A tryptophan stands out at this site. It lies in a strand of the target, followed by a run of greasy residues and flanked by acidic ones, so a binder has to satisfy oil and negative charge side by side. The target is the Regulator of ribonuclease activity B domain-containing protein from Caryophanon, and the binder is a 66-residue minibinder with one strand and two helices. The structures here, and the effects on binding, are a prediction model's plausible estimates; nothing was measured.

Target sequence: MTTFPQDEDGLVLQELADEGVDFNVLHDIDFFVGAPSEKAANDIKAAIEEADFSAEVAFDEEVNDWTVFVYVSAHLDYDILKEIQETLDALAKPYDGFSDGWAVLLPEQE

Starting binder sequence: EERLRVVFGFPIDAESSAEIRAILEEFRELIAKSRSMPPEERQLFIRKVLYRTVRKVRAVLEAQAQ

In silico complex, binder last:
Amino acid sequence: MTTFPQDEDGLVLQELADEGVDFNVLHDIDFFVGAPSEKAANDIKAAIEEADFSAEVAFDEEVNDWTVFVYVSAHLDYDILKEIQETLDALAKPYDGFSDGWAVLLPEQE
Amino acid sequence: EERLRVVFGFPIDAESSAEIRAILEEFRELIAKSRSMPPEERQLFIRKVLYRTVRKVRAVLEAQAQ
């Protein structure tokens, strides 16, 4: 039985299932971590890399804040998405950072 | 080159909001323009634009819920 929980991640995965997205392949998923300063962003990046994730610090001149981009090759799976987000949030919290969701770029259906 | 769409980690109905449609059109335009960028700069540019787009869409949805 392939039903998803009715939170935000579950609703997105249900939409992807309805569109026929292949859940059996790996996707390059971007996770976002907000940071209050350059120092915090670099400390968070180091912690994330110690946990074996790939990460990059960037400053966004348009919004004037610091972000840690986290790159994960994974299945679009509810438990995986939740576990990664929870892990990133826990790694960021000592430095006043926070997990700020995910996104993925997919081919257009046409 | 293959056309790409963004899937956010939260549900949206882009067809019900002119503001969200405008934000997504801007995203597509910026990604298209990035094809002229050096490859080593393009990847980070795309990620910045992606996260800006995520935050703009989320802000519209939050404002509509209030």

That tryptophan is Trp102. In the starting model, the binder's strand ran alongside target residues 102 to 108, while its second helix crossed a patch built around the target's Phe32 and Phe69. Each round below changed the best design so far, called the parent sequence.

## Round 1: E2Y and L50K

The mutations E2Y, in the binder's N-terminal loop, and L50K, in its second helix, together scored below the parent sequence. Tyr2 still touched the target's Pro107, as Glu2 had. Leu50 had rested on Asp30, Phe32 and Ala103; Lys50 gained a salt bridge with Asp30 but gave up Phe32. A likely reason is that a charged side chain suited this largely greasy spot less well than leucine. The parent stayed as it was.

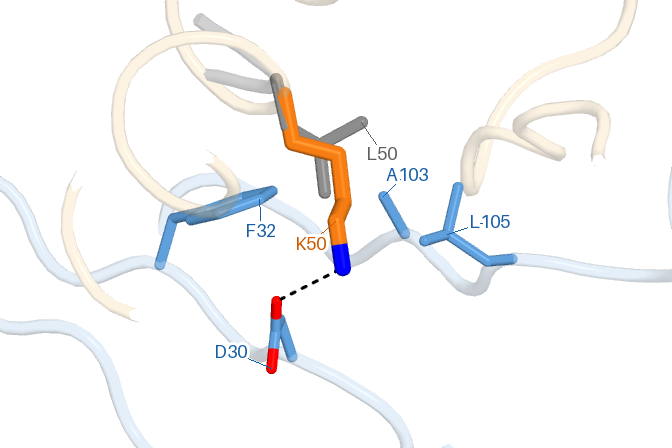
Close-up of L50K, with the old side chain in gray, the new one in orange and the target's Asp30, Phe32, Ala103 and Leu105 in blue. Here and below, any dashes link polar atoms that lie close in one sampled model; the description keeps to bonds found in a majority of the models.

## Round 2: R3N, V49A and T53S

R3N changed the N-terminal loop, while V49A and T53S changed the second helix. Computed binding went up, and all three mutations were carried forward. Arg3 had made a backbone hydrogen bond and a salt bridge with the target's Glu108. Asn3 kept the backbone bond and lost the salt bridge. Positions 49 and 53 had no steady contact with the target before or after. The contacts don't explain the gain, and it can't be assigned to any one mutation.

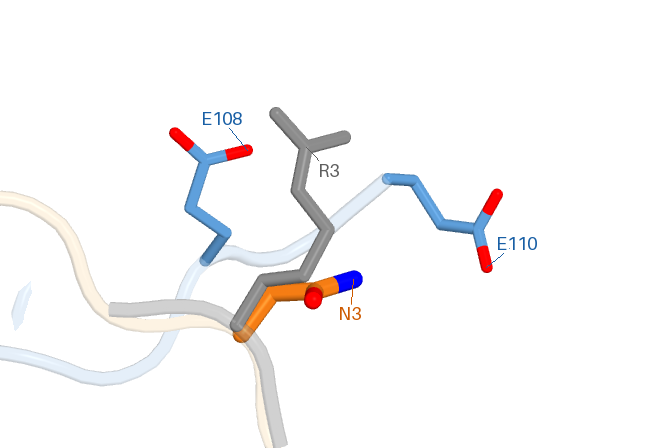
Close-up of R3N beside the target's Glu108 and Glu110.

## Round 3: R5E, R47L and K56R

R5E fell in the binder's strand, R47L and K56R in its second helix. By the score, this variant was far inferior to the parent sequence. Arg5 had paired with the target's Glu19 and lain against Leu106 and Glu108; Arg47 had bridged to Asp30 and covered Phe69 and Tyr71. Lys56 had made only passing contact with Glu62. The model could not place the variant reliably, so its new contacts are unknown. Putting a negative charge at position 5, near two target glutamates, probably hurt.

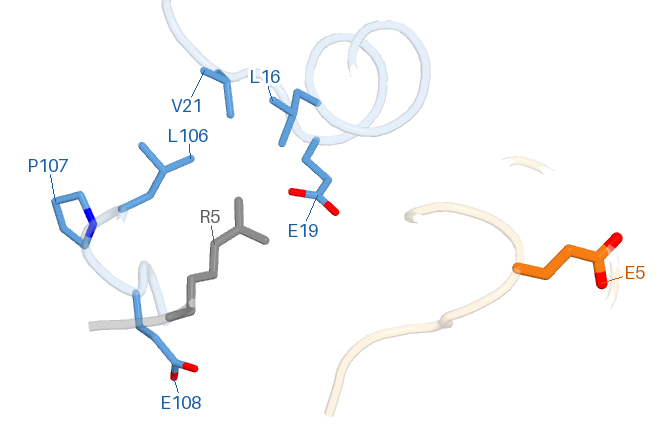
Close-up of R5E, laid onto the earlier design's pose, with the target's Leu16, Glu19, Val21, Leu106, Pro107 and Glu108.

## Round 4: R5I, V7W and Y51Q

Two strand mutations, R5I and V7W, were joined by Y51Q in the second helix, and computed binding went down sharply. Ile5 kept its backbone hydrogen bond with the target's Leu106 but lost the salt bridge with Glu19. Trp7 still touched Leu16 and Leu106, but no longer Trp102 or Val104. Gln51 swapped a hydrogen bond with Asp100 for one with Thr67. The lost charge pairing at position 5 may be part of the cost, though the three changes can't be separated. None was kept.

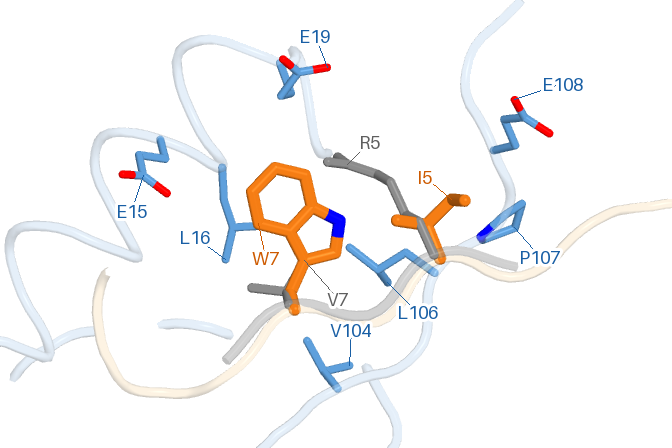
Close-up of V7W and R5I with the target's Glu15, Leu16, Glu19, Val104, Leu106, Pro107 and Glu108.

## Round 5: N3K, F10D and R47K

N3K and F10D altered loop positions, and R47K altered the second helix. The trio scored below the parent sequence. Lys3 held the same contacts with the target's Glu108 as Asn3 had. Lys47 kept the salt bridge with Asp30 and the contact with Phe69 and Tyr71, losing only a hydrogen bond to Tyr71. Phe10 had sat against Glu8, and Asp10 placed a second negative charge there. That repulsion is the most obvious suspect, but not a proven one.

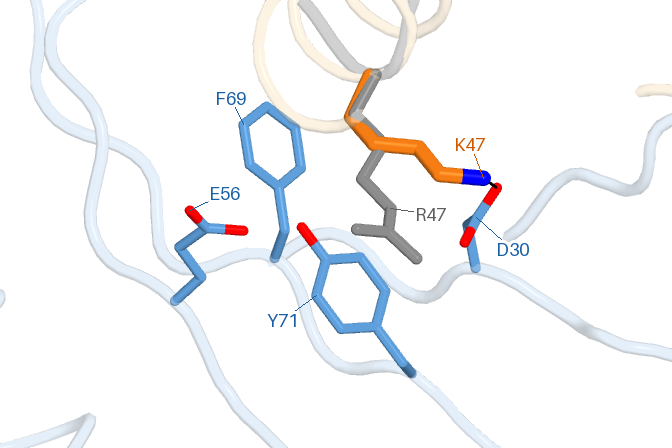
Close-up of R47K with the target's Asp30, Glu56, Phe69 and Tyr71.

## Round 6: R5H, F27M and R55Y

This round put R5H in the strand, F27M in the first helix and R55Y in the second. The result was inferior by the score. His5 kept close contact with the target's Leu106 and Glu108, but not the salt bridge with Glu19. Met27 made only fleeting contact with Leu105, where Phe27 had rested firmly. Tyr55 touched Val63 and lost the salt bridge Arg55 had made with Asp65. Losing two charge pairs with an acidic target plausibly weakened the predicted interface.

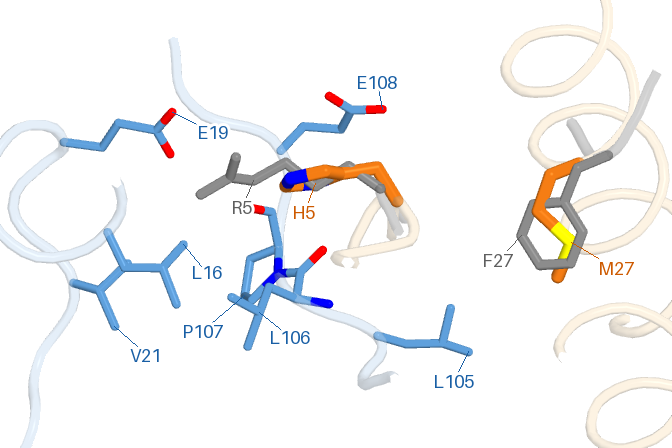
Close-up of R5H and F27M with the target's Leu16, Glu19, Val21, Leu105, Leu106, Pro107 and Glu108.

## Round 7: N3Y, V7I and R55K

N3Y in the loop, V7I in the strand and R55K in the second helix came next, and together they scored below the parent sequence. Tyr3 kept the backbone hydrogen bond with the target's Glu108 but lost its other contact there. Ile7 held on to Leu16, Val104 and Leu106 but not Trp102. Lys55 preserved the salt bridge with Asp65. These are small differences, and they don't single out a culprit.

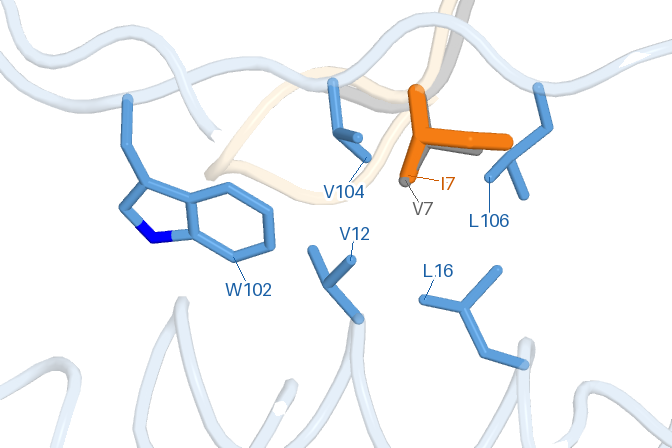
Close-up of V7I with the target's Val12, Leu16, Trp102, Val104 and Leu106.

## Round 8: P11N, R47Q and Y51W

P11N sat in a loop, R47Q and Y51W in the second helix. Computed binding fell far below the parent's. Asn11 lost contact with the target's Glu8 but gained a hydrogen bond to Glu15. Gln47 still covered Phe69 and Tyr71, without the salt bridge to Asp30. Trp51 reached Phe59 and Asp60 but gave up Asp100, which Tyr51 had both touched and hydrogen-bonded. The loss of charge at position 47 probably mattered, in a share that can't be isolated.

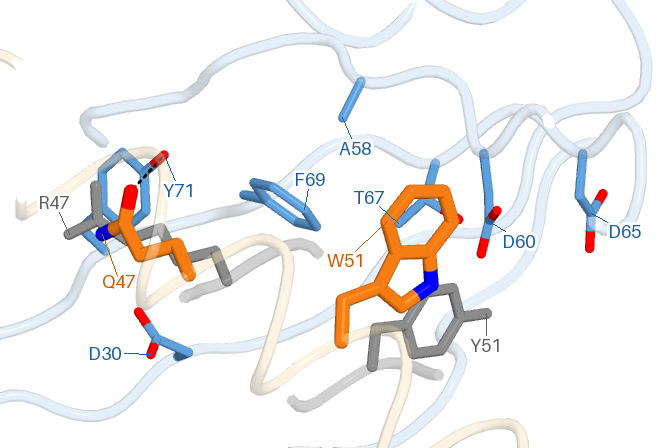
Close-up of Y51W and R47Q with the target's Asp30, Ala58, Asp60, Asp65, Thr67, Phe69 and Tyr71.

## Round 9: F27V

The single mutation F27V, in the first helix, came out level with the parent sequence, which was retained. Phe27 had rested on the target's Leu105, and the smaller Val27 had no steady contact. The binder's Ile31 and Leu50 touched Leu105 instead, which may have made up for the loss, although Leu50 and Val54 both moved off Phe32.

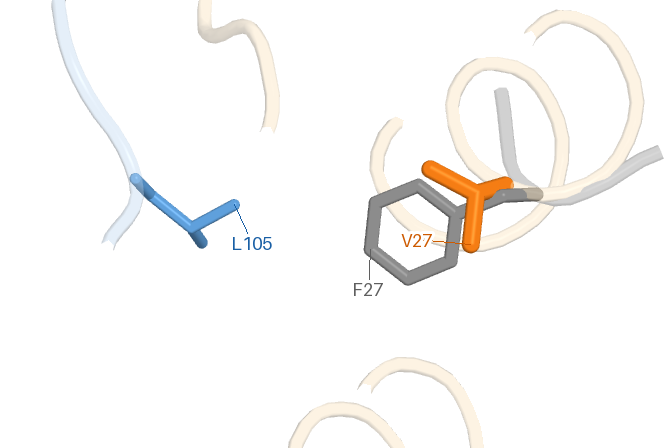
Close-up of F27V beside the target's Leu105.

## Round 10: P11K, K48N and R52N

P11K changed a loop, and K48N and R52N changed the second helix. The outcome was far inferior to the parent sequence. Lys11 gained a salt bridge with the target's Glu15. Against that, Asn48 lost the salt bridge with Glu61 and the hydrogen bond to the backbone of Phe59, while Asn52 lost salt bridges with Asp60 and Glu62. Removing two positive charges from a spot lined with acids likely cost more than Lys11 returned.

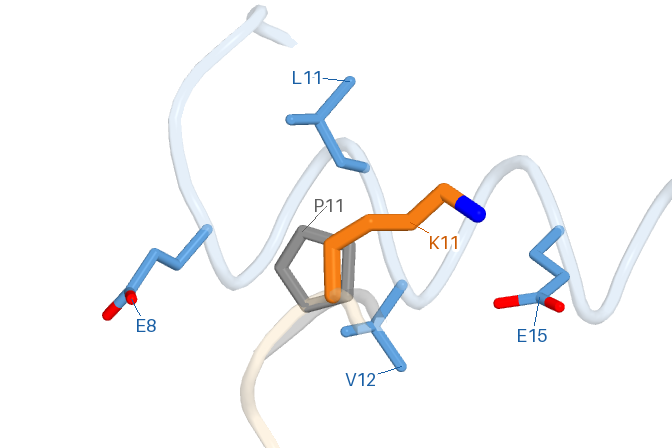
Close-up of P11K with the target's Glu8, Leu11, Val12 and Glu15.

## Round 11: R55K

R55K, tried alone in the second helix, scored below the parent sequence. Lys55 kept the salt bridge with the target's Asp65, so charge alone was not enough. Other contacts shifted: Lys56 gained a salt bridge with Glu62, while Lys48 lost its own with Glu61. The contacts at position 55 itself don't show why arginine was preferred.

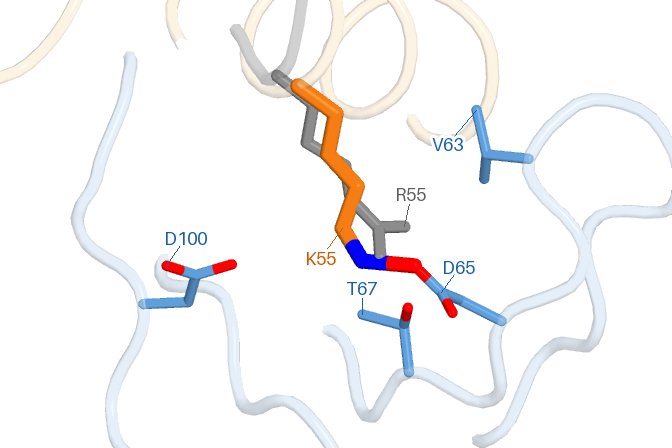
Close-up of R55K with the target's Val63, Asp65, Thr67 and Asp100.

## Round 12: V54M

V54M, another lone mutation in the second helix, was superior by the score and joined the parent sequence. Both Val54 and Met54 rested on the target's Phe32. Methionine is larger and more flexible, so it may cover that ring better. Nearby, Phe8 gained contact with Ala103 and Lys48 with Asp60, while Arg47 and Arg58 each lost a hydrogen bond.

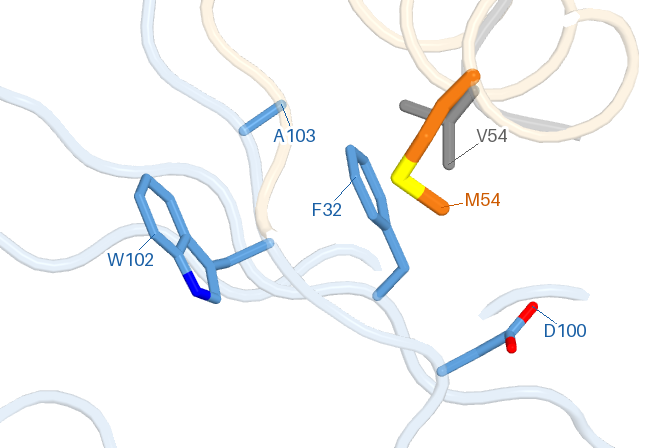
Close-up of V54M with the target's Phe32, Asp100, Trp102 and Ala103.

## Round 13: L4Y

The strand mutation L4Y left computed binding about where it was, and it was not carried forward. Leu4 had only brushed the target's residues 105 to 108. Tyr4 settled against Leu105, but this firmer contact brought no clear gain in the score.

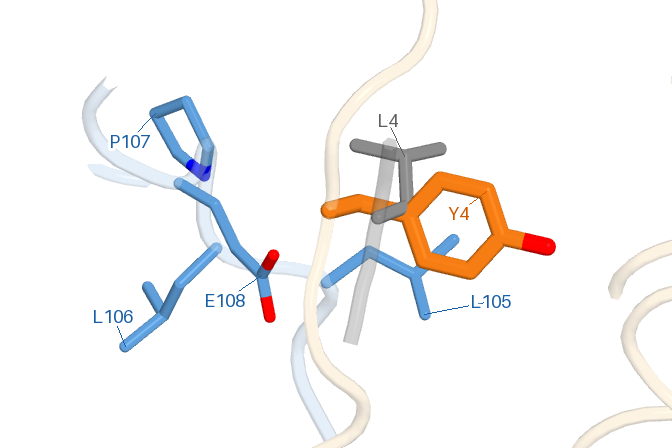
Close-up of L4Y with the target's Leu105, Leu106, Pro107 and Glu108.

## Round 14: V6P and Q43D

V6P in the strand and Q43D in the second helix scored above the parent sequence, and both were kept. Val6 had rested on the target's Leu105, which Pro6 only grazed. Leu50 picked up contact with Leu105, while Val7 lost Trp102. Residue 43 had no steady contact either way. Proline can't donate a backbone hydrogen bond, but Val6 had made none to the target, so probably little was lost there. The contacts don't account for the gain.

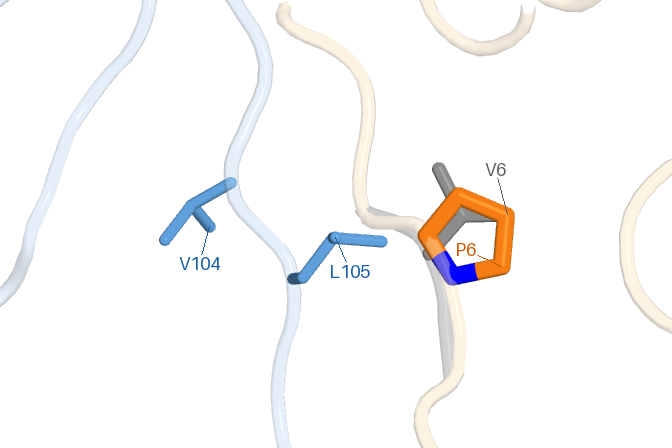
Close-up of V6P with the target's Val104 and Leu105.

## Round 15: F8Q, F10V and R58A

F8Q in the strand, F10V in the loop after it and R58A in the second helix sent computed binding down by a large margin. Phe8 had rested on the target's Ala103 and Phe10 on Glu8; Gln8 and Val10 made only passing contacts. Ala58 lost the salt bridge Arg58 had made with Asp100. Trading two large aromatic side chains and a charge for smaller or neutral ones probably stripped away real contact, with the shares unknown.

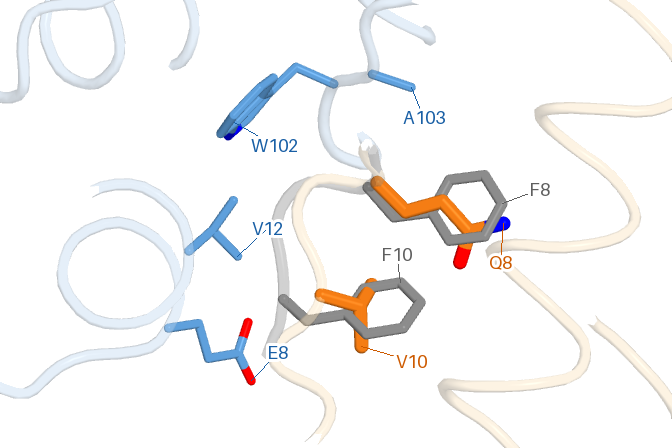
Close-up of F8Q and F10V with the target's Glu8, Val12, Trp102 and Ala103.

## Round 16: E1S, L4Y and L30D

E1S at the N-terminus, L4Y in the strand and L30D in the first helix made a variant superior to the parent sequence by the score, and all three were carried forward. Tyr4 covered the target's Leu105, Leu106 and Pro107, where Leu4 had touched only Leu105. Ser1 came fleetingly near Glu108 and Glu110, and residue 30 had no steady contact before or after. Tyr4's larger surface may have helped, but L4Y alone had been neutral in an earlier parent.

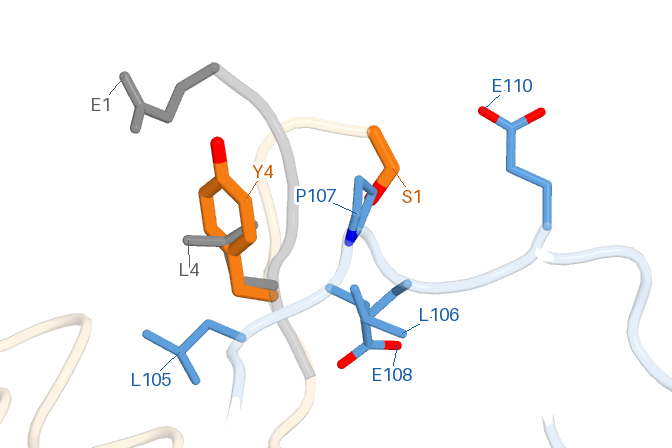
Close-up of L4Y and E1S with the target's Leu105, Leu106, Pro107, Glu108 and Glu110.

## Round 17: N3R, E15D and A18P

N3R and E15D in loops, with A18P in the first helix, matched the parent sequence, which stayed in place. Arg3 kept Asn3's backbone hydrogen bond and contact with the target's Glu108, without forming a salt bridge. The binder's residues 15 and 18 had no steady contact in either version. Unchanged contacts fit an unchanged score.

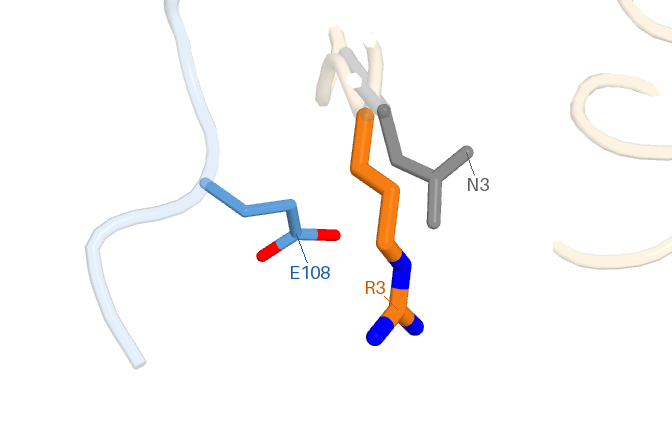
Close-up of N3R beside the target's Glu108.

## Round 18: Y4L, V7G and R55K

Y4L and V7G in the strand, plus R55K in the second helix, scored far below the parent sequence. Leu4 only skimmed the surface Tyr4 had covered. Gly7 kept its backbone hydrogen bond with the target's Val104 but lost contact with Leu16, Trp102, Val104 and Leu106. Lys55 bridged to both Asp65 and Asp100. Glycine has no side chain to fill that greasy pocket, which probably accounts for some of the drop.

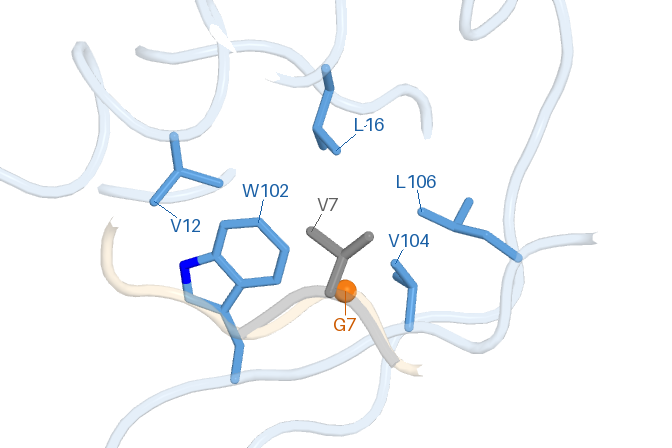
Close-up of V7G with the target's Val12, Leu16, Trp102, Val104 and Leu106.

## The final design

The best design was the parent sequence from round 16, carrying E1S, R3N, L4Y, V6P, L30D, Q43D, V49A, T53S and V54M. Its computed binding was far above the starting design's.

Final binder sequence: SENYRPVFGFPIDAESSAEIRAILEEFREDIAKSRSMPPEERDLFIRKALYRSMRKVRAVLEAQAQ

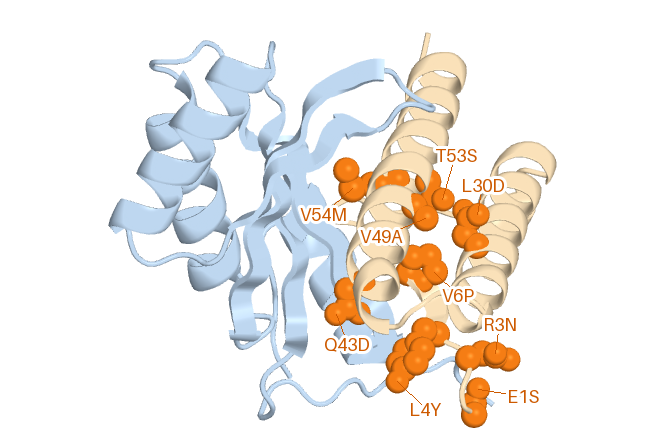
The whole final complex, with the target in pale blue, the binder in pale orange and the side chains that differ from the start as orange spheres.

## What this target wants from a binder

The predictions favor a strand that pairs with target residues 102 to 108 and presents the right side chains. Position 7 calls for a modest greasy residue: valine outlasted tryptophan, isoleucine and glycine, though always in mixed rounds. Position 5 favors arginine, facing Glu19; glutamate, isoleucine and histidine all came in losing sets. Aromatics at 8 and 10 look worth keeping, and tyrosine at 4 is a reasonable but unproven choice. Positions 3 and 27 seem more forgiving: N3R, in a set, and F27V, alone, both left the score level.

On the second helix, the predictions favor positive charge facing the target's acids: arginine at 47, 52, 55 and 58, and lysine at 48. Only position 55 was tested alone, where even lysine scored lower. Between those charges, leucine at 50, tyrosine at 51 and methionine at 54 cover the greasy patch around Phe32, and methionine's advantage over valine was seen in isolation.

What to avoid is negative charge near Glu8, Glu19 or Glu108, loss of the helix's positive charges, and polar or undersized side chains where the strand meets Trp102 and its neighbors. Most of these lessons come from mutations made together, so they are best treated as leads to test one at a time.